# Changing an antibody Fv against ThiS

The target is the thiamine biosynthesis protein ThiS from Micrococcaceae.

Target sequence: MQQIEFILNTEAATVPAGSTVRELLAAHLGKSIGTDGRASDGSRLGVAVAVDSAVVPRSGWNDFELKPGHRVELVTAAQGG

Starting Fv, each chain numbered sequentially: VH: QVQLQQSGAELVKPGASVKLSCKASGYDIELYFLYWVKQRPGQGLEWIGEILAAFDYTNFNEKFKSKATLTVDKSSSTAYMQLSSLTSEDSAVYYCTRGSSFEYWGQGTLVTVSA VL: DIQMTQSPASLSVSVGETVTITCRASENVHKMVAWYQQKQGKSPQLLVYAASYLEDGVPSRFSGSGSGTQYSLKINSLQSEDFGSYYCQHSLSKPWTFGGGTKLEIK

Modelled complex:
């Protein structure tokens, strides 16, 4: 199984080649996330994803494949912490 | 064609505030991080902070956290940085930039703080 | 904060020479290093990103290399338009920081 290296927030990270943003988020948040980008438990995720400084919309998370050297940033809404 | 057009030079007095603008064209200003950088003669370049307007998110270098305020007006596609309580240490050229590797730079705005 | 120590601070060279500018990061930055050129009176312009990738439109006489904490920018066969200042920058953790710069002057 081939691994790719990328940056998640401030840390180097690896995922299997072919991994999507949806799969990365599910592993990172410890939640099941459907192909529509919604948590299976019905909760709101409260995060946005940017790759190389550009927003990846939730509707595209399942189709966005991570590549070597991507910078992935998870952004939470700025609501008093 | 992505372009960042910054406002003109400012001559201001110590203790005042100034609001610098950065008009973005060629892309949706809400969907990309925009960054601000300070350059003083002989002091090099310093990262001030970032804004991602779609999610009302800002993040600052601690050095500038109480100095700078970042906003975006999406209807005019313009980002702003307000610098408060100006001192001579704030005299610099200020740039807005876009892209994870700063692929795009505004032309810079010279701020001169003089009594 | 991660510090970028850039050397040399200035360099006086002739057209046609080959130069190397170096940056040392205070910790591993995982190749998240960019290099910028700034000509007098202009904004910086990206030359190299991710340590070794040349930005579109940048002449092939420029190249970047490095990993871990050690990074270099090389300019082969220097041209008259290459004089100016050069900066490295890491983009791993915030705040992103720049090297102190290298002023490249005509001999």

All structures and outcomes here come from computer predictions, and none is measured.

## Heavy-chain Y32S/light-chain H30L

Heavy-chain Tyr32 rests on target Ala54, and light-chain His30 on target Ala12. Is Y32S/H30L predicted to enhance affinity, harm it or be neutral?

Roughly neutral, so the starting design remains the baseline. Leu30 reaches target Ile7, Glu11 and Ala12, but Ser32 only grazes the surface and other packing is lost. Gains and losses may cancel.

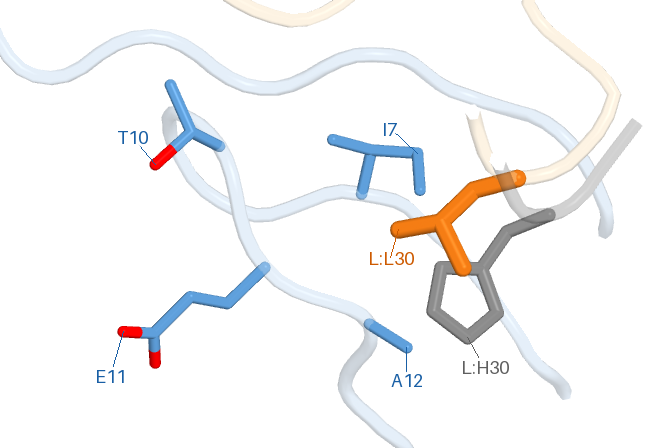
Light-chain H30L near target Ile7, Thr10, Glu11 and Ala12, with the old side chain gray, the new one orange and target residues blue. The close-ups each come from a single predicted structure, whose polar contacts are dashed; a bond that most other predictions lack is treated as absent in the text.

## Heavy-chain Y35S/F55Y

Tyr35 brushes target Ser53 and Glu73, while Phe55 packs against target Ala48 and Val55. Would the prediction prefer Y35S/F55Y to the baseline?

No, the baseline is expected to bind better. Tyr55 keeps the same partners, and Ser35 has no stable contact. The smaller serine may leave a gap, or the added hydroxyl may suit the nonpolar patch poorly.

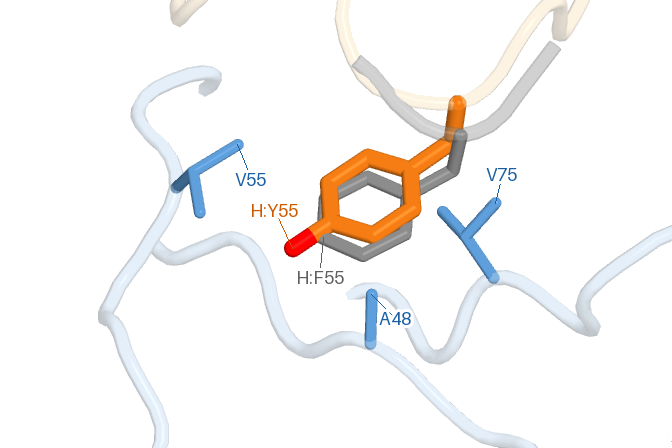
Heavy-chain F55Y near target Ala48, Val55 and Val75.

## Heavy-chain S100N/light-chain S91G

Heavy-chain Ser100, in CDR-H3, touches target Asp52, and light-chain Ser91 hydrogen-bonds to target Arg71. Does S100N/S91G retain, exceed or fall short of the baseline's predicted binding?

It exceeds it and becomes the baseline. Asn100 hydrogen-bonds to target Asp52, Ser53 and Arg71, while Gly91 keeps the backbone bond to Arg71. An amide can both donate and accept hydrogen bonds, which plausibly suits this polar site.

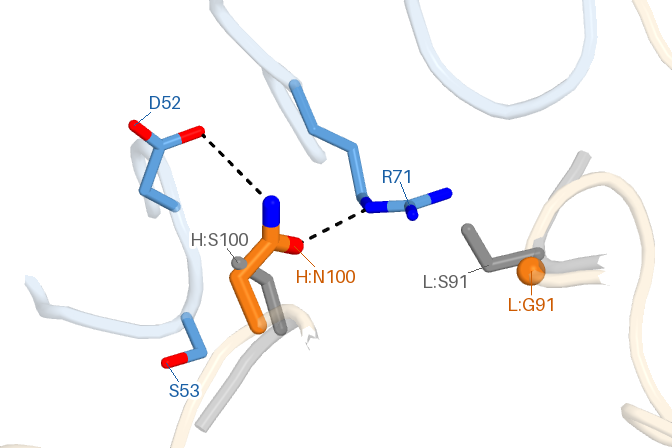
Heavy-chain S100N and light-chain S91G near target Asp52, Ser53 and Arg71.

## Light-chain G91S/W96E

In CDR-L3, Gly91 bonds to target Arg71 through the backbone, and Trp96 lies against that arginine. What does G91S/W96E do to predicted affinity?

It raises it, and both changes are carried forward. Glu96 forms a salt bridge with Arg71, while Ser91 keeps the backbone bond. Charge pairing is the likely gain, even though light-chain Lys94 now sits near the like-charged arginine.

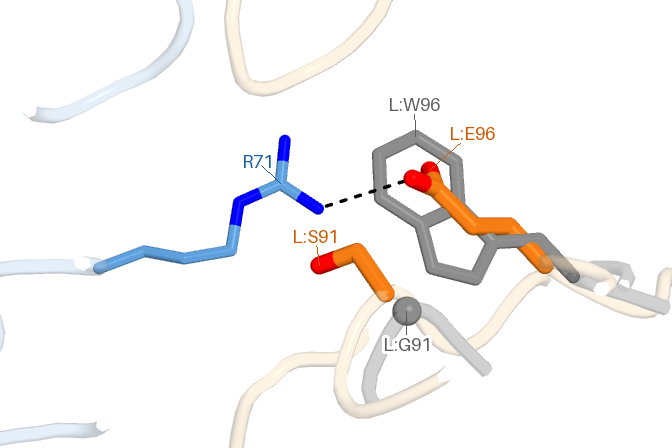
Light-chain G91S/W96E near target Arg71.

## Heavy-chain Y35F/L52Y

Tyr35 now hydrogen-bonds to target Arg71, and Leu52 contacts target Val55. Good or bad for predicted binding: Y35F/L52Y?

Very bad, so the baseline stands. No reliable binding pose emerges. Phenylalanine lacks the bonding hydroxyl, and tyrosine may crowd Val55.

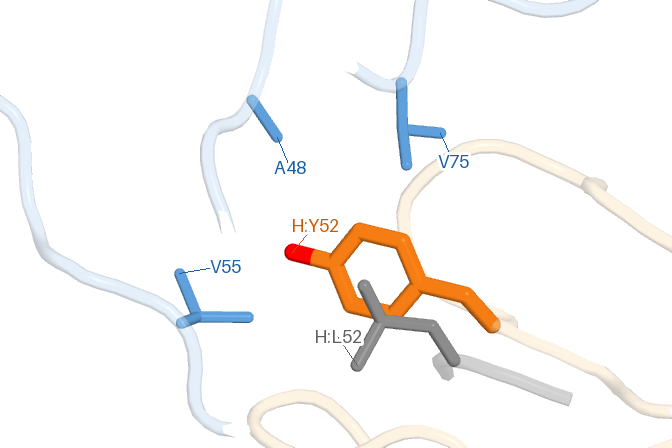
Heavy-chain L52Y near target Ala48, Val55 and Val75.

## Heavy-chain F55D/light-chain S91A

Heavy-chain Phe55 covers target Ala48 and Val55, and light-chain Ser91 has its backbone bond to target Arg71. True or false: F55D/S91A would outperform the baseline in predicted binding.

False, it would fall far behind, with no dependable pose. Alanine could still make a backbone bond, so the likelier problem is aspartate's charge on a hydrophobic patch.

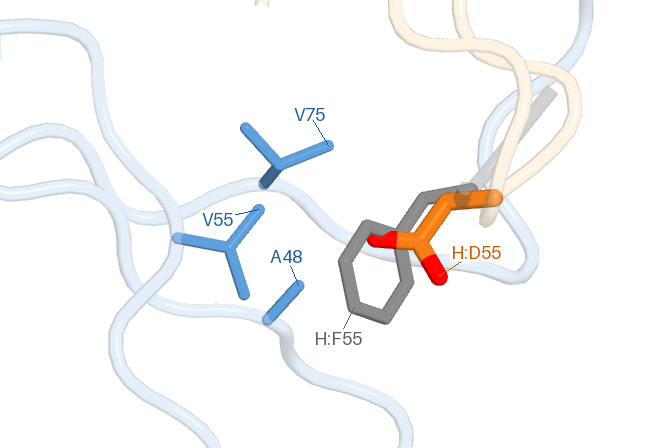
Heavy-chain F55D, overlaid on the earlier design's pose, near target Ala48, Val55 and Val75.

## Heavy-chain N100S/light-chain K94S

Heavy-chain Asn100 contacts target Asp52, Ser53 and Arg71. Light-chain Lys94 pairs with target Glu73 but lies near Arg71. Is the expected effect of N100S/K94S on affinity enhancing, neutral or detrimental?

Strongly detrimental, and the variant is dropped. Ser100 keeps only its contact with Asp52, and Ser94 scarcely reaches Arg71. The lost hydrogen bonds and salt bridge probably outweigh any relief from repulsion.

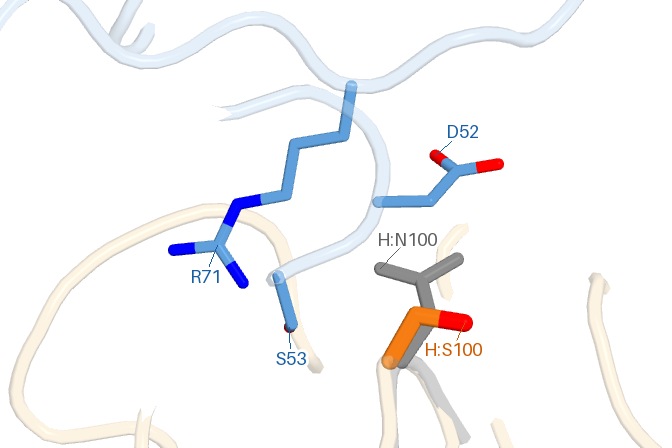
Heavy-chain N100S near target Asp52, Ser53 and Arg71.

## Heavy-chain Y32Q/G99M

Tyr32 sits on target Ala54, and Gly99 just grazes target Ser53. Would Y32Q/G99M be preferred in the prediction?

No, the baseline is expected to bind far better. The variant cannot be placed with confidence. Since position 32 tolerated serine earlier, lack of room for methionine is a plausible cause.

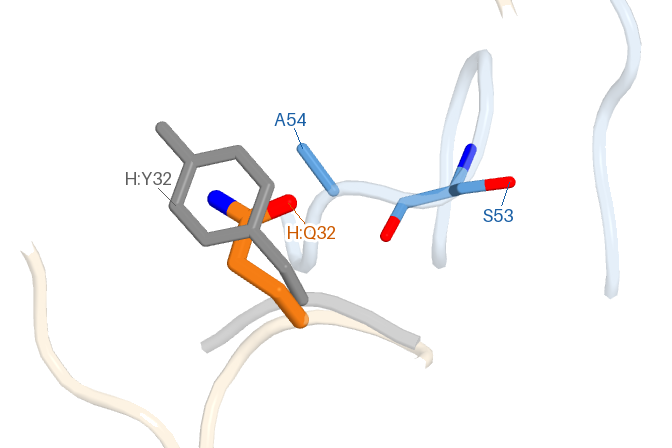
Heavy-chain Y32Q near target Ser53 and Ala54.

## Heavy-chain L31M/Y57H

Leu31 packs against target Val55 and shares a backbone hydrogen bond with it, while Tyr57 contacts target Val75. Does L31M/Y57H match, exceed or fall short of the baseline's modelled binding?

It exceeds it and becomes the new baseline. Both residues keep their predecessors' contacts, and heavy-chain Phe55 additionally reaches target Ala77. The hydrophobic patch may fit better, though neither change can be credited alone.

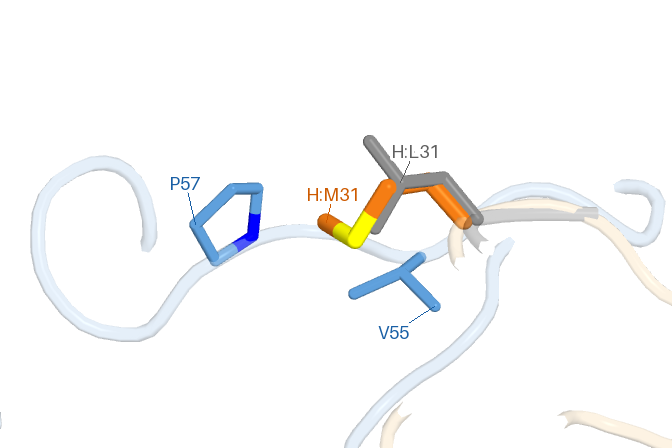
Heavy-chain L31M near target Val55 and Pro57.

## Heavy-chain M31L/N100S

Met31 holds target Val55, and Asn100 contacts target Asp52, Ser53 and Arg71. What does M31L/N100S do to computed affinity?

It lowers it, and the baseline is kept. Leu31 preserves the Val55 contacts, but Ser100 loses the bonds to Arg71. That loss is the likely cost, despite a new backbone bond from light-chain Leu92 to the arginine.

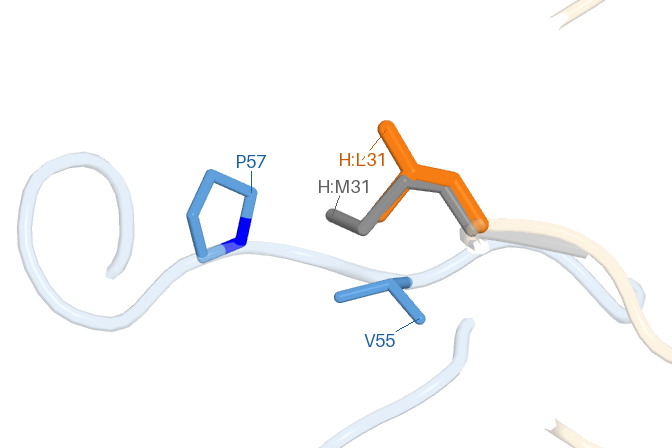
Heavy-chain M31L near target Val55 and Pro57.

## Heavy-chain N100Y/light-chain L92Q

Heavy-chain Asn100 bonds to target Ser53 and Arg71, and light-chain Leu92 leans on target Ile7 and Thr10. Is N100Y/L92Q good or bad for expected binding?

Very bad, so neither change stays. No trustworthy pose is found. Tyrosine may be too bulky for the polar site, and glutamine may be a poor partner for Ile7.

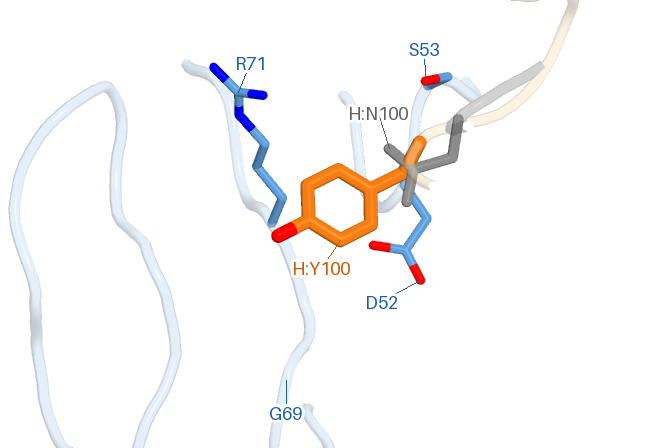
Heavy-chain N100Y near target Asp52, Ser53, Gly69 and Arg71.

## Heavy-chain F33L/light-chain M32K

Heavy-chain Phe33 packs against target Ala50, Ser53 and Glu73, with a backbone bond to Ser53. Light-chain Met32 touches target Ile7 and Arg71. True or false: F33L/M32K is predicted to beat the baseline.

False, it does much worse, and its pose is uncertain. Leucine gives up the broad ring, and lysine would bring positive charge beside Arg71. Either could be responsible.

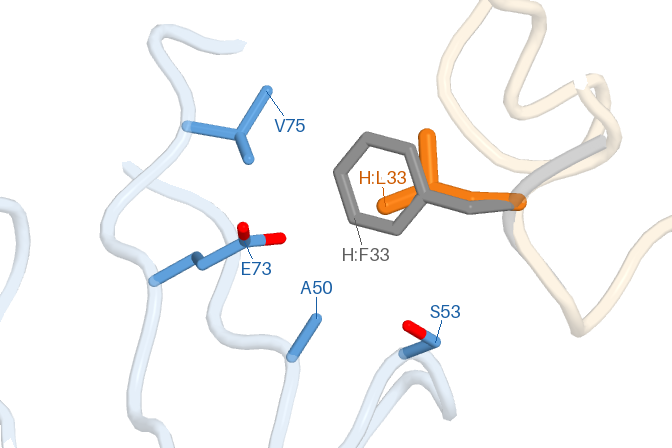
Heavy-chain F33L near target Ala50, Ser53, Glu73 and Val75.

## Heavy-chain M31D/N100S

Met31 lies against target Val55, and Asn100 bonds to target Ser53 and Arg71. Should M31D/N100S enhance predicted affinity, harm it or leave it alone?

It harms it severely, and the baseline holds. Ser100 again loses Arg71, while Asp31 keeps the backbone bond to Val55 but not the packing. The drop is larger than with M31L/N100S, suggesting that position 31 needs a hydrophobic side chain.

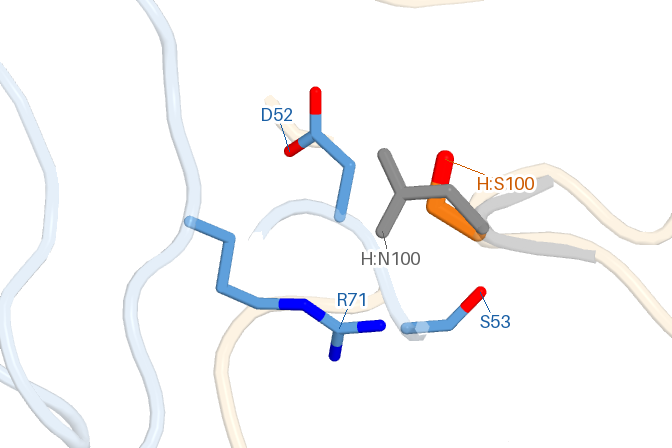
Heavy-chain N100S near target Asp52, Ser53 and Arg71.

## Heavy-chain Y32I/light-chain L92N

Heavy-chain Tyr32 contacts target Ala54, and light-chain Leu92 contacts target Ile7 and Thr10. Would the prediction favor Y32I/L92N?

No, it strongly favors the baseline. Ile32 still rests on Ala54, but Asn92 loses Ile7 and only skims Thr10. As with glutamine, a polar residue at 92 probably sacrifices useful packing.

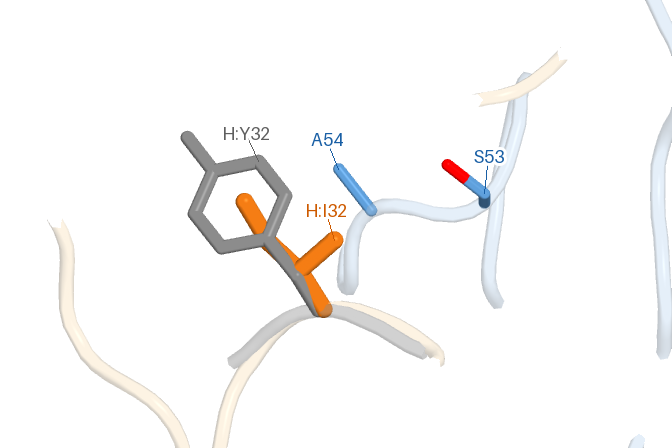
Heavy-chain Y32I near target Ser53 and Ala54.

## Heavy-chain Y32N/light-chain S91W

Heavy-chain Tyr32 touches target Ala54, and light-chain Ser91 makes a backbone bond to target Arg71. Does Y32N/S91W retain, exceed or fall short of the baseline's computed binding?

It falls far short and is set aside. Asn32 keeps Ala54, while Trp91 packs against target Ile7 and Arg71 without the backbone bond. Light-chain His30 also loses its contact with Ile7, so the large ring may disturb its neighbors.

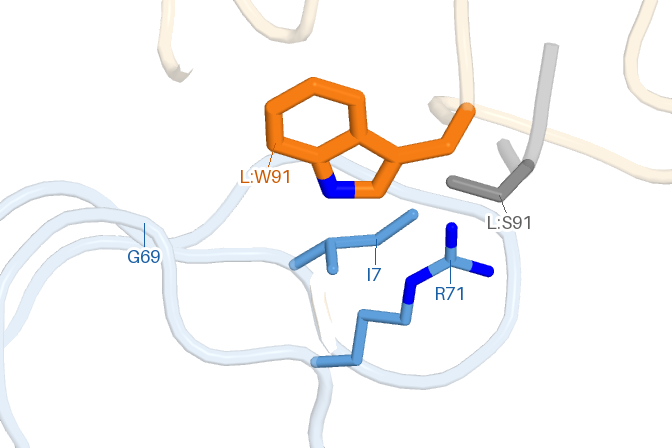
Light-chain S91W near target Ile7, Gly69 and Arg71.

## Heavy-chain F33H/light-chain K94E

Heavy-chain Phe33 spans target Ala50, Ser53 and Glu73, and light-chain Lys94 forms a salt bridge with that glutamate. What happens to predicted affinity with F33H/K94E?

It drops sharply, with no convincing pose, and the baseline stays. Glu94 would likely repel Glu73, which already has heavy-chain Glu50 nearby. Histidine may also pack less well than phenylalanine.

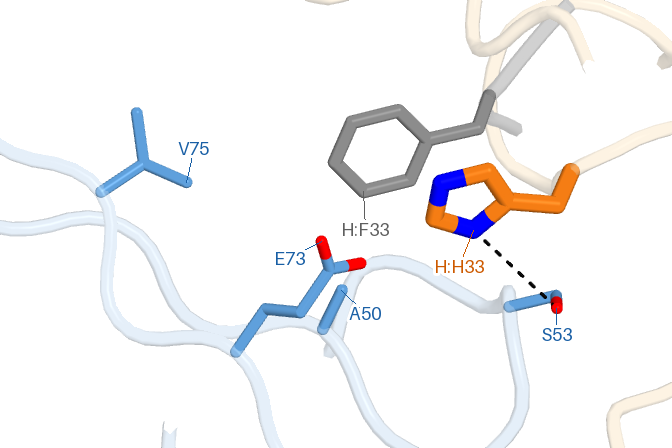
Heavy-chain F33H near target Ala50, Ser53, Glu73 and Val75.

## Heavy-chain M31L/Y32H

Met31 contacts target Val55, and Tyr32 contacts target Ala54. Good or bad for modelled binding: M31L/Y32H?

Neither: it roughly ties, so the baseline remains. Both residues keep those contacts, and heavy-chain Asn100 gains a hydrogen bond to target Asp52. Leucine and methionine appear similarly suitable, which supports attributing the earlier M31L/N100S loss to serine.

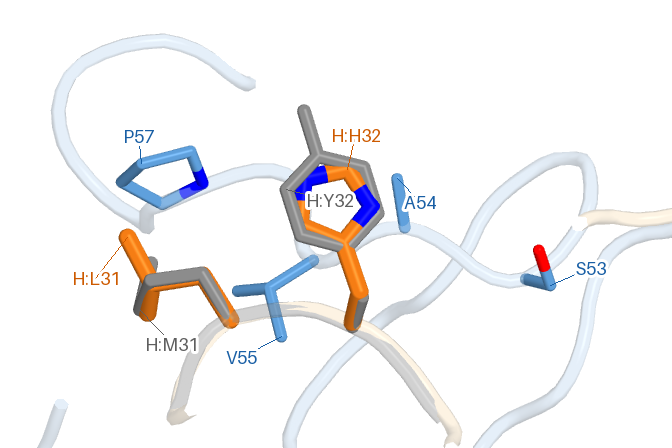
Heavy-chain M31L/Y32H near target Ser53, Ala54, Val55 and Pro57.

## The resulting design

The best design carries heavy-chain L31M/Y57H/S100N and light-chain W96E. It is predicted to bind far better than the start, with a confidently modelled interface.

Final sequence: VH: QVQLQQSGAELVKPGASVKLSCKASGYDIEMYFLYWVKQRPGQGLEWIGEILAAFDHTNFNEKFKSKATLTVDKSSSTAYMQLSSLTSEDSAVYYCTRGNSFEYWGQGTLVTVSA VL: DIQMTQSPASLSVSVGETVTITCRASENVHKMVAWYQQKQGKSPQLLVYAASYLEDGVPSRFSGSGSGTQYSLKINSLQSEDFGSYYCQHSLSKPETFGGGTKLEIK

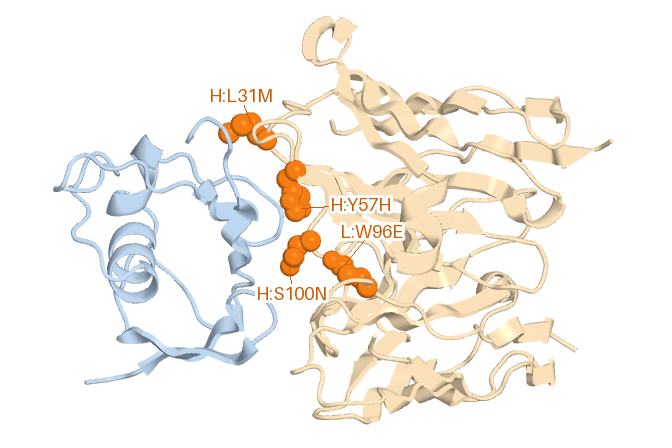
The whole final complex, with the target pale blue, the binder pale orange and side chains that differ from the start as orange spheres.

## What ThiS wants from a binder

Because the changes came in pairs, individual preferences are inferences. Around target Arg71, the predictions favor asparagine at heavy-chain 100, glutamate at light-chain 96 and a small residue at light-chain 91 that preserves the backbone bond. They also favor keeping heavy-chain Tyr35, and light-chain Lys94 opposite target Glu73.

Over target Ala48, Ala50 and Val55, they favor hydrophobic packing from the heavy chain: methionine or leucine at 31, phenylalanine at 33 and 55, and leucine at 52. Heavy-chain His57 suits target Val75, and light-chain Met32 and Leu92 suit target Ile7. Heavy-chain 32 appears more tolerant.

The predictions argue against charged or polar residues on these hydrophobic contacts, new like charges beside target Arg71 or Glu73, and added bulk at heavy-chain 52, 99 and 100 or light-chain 91.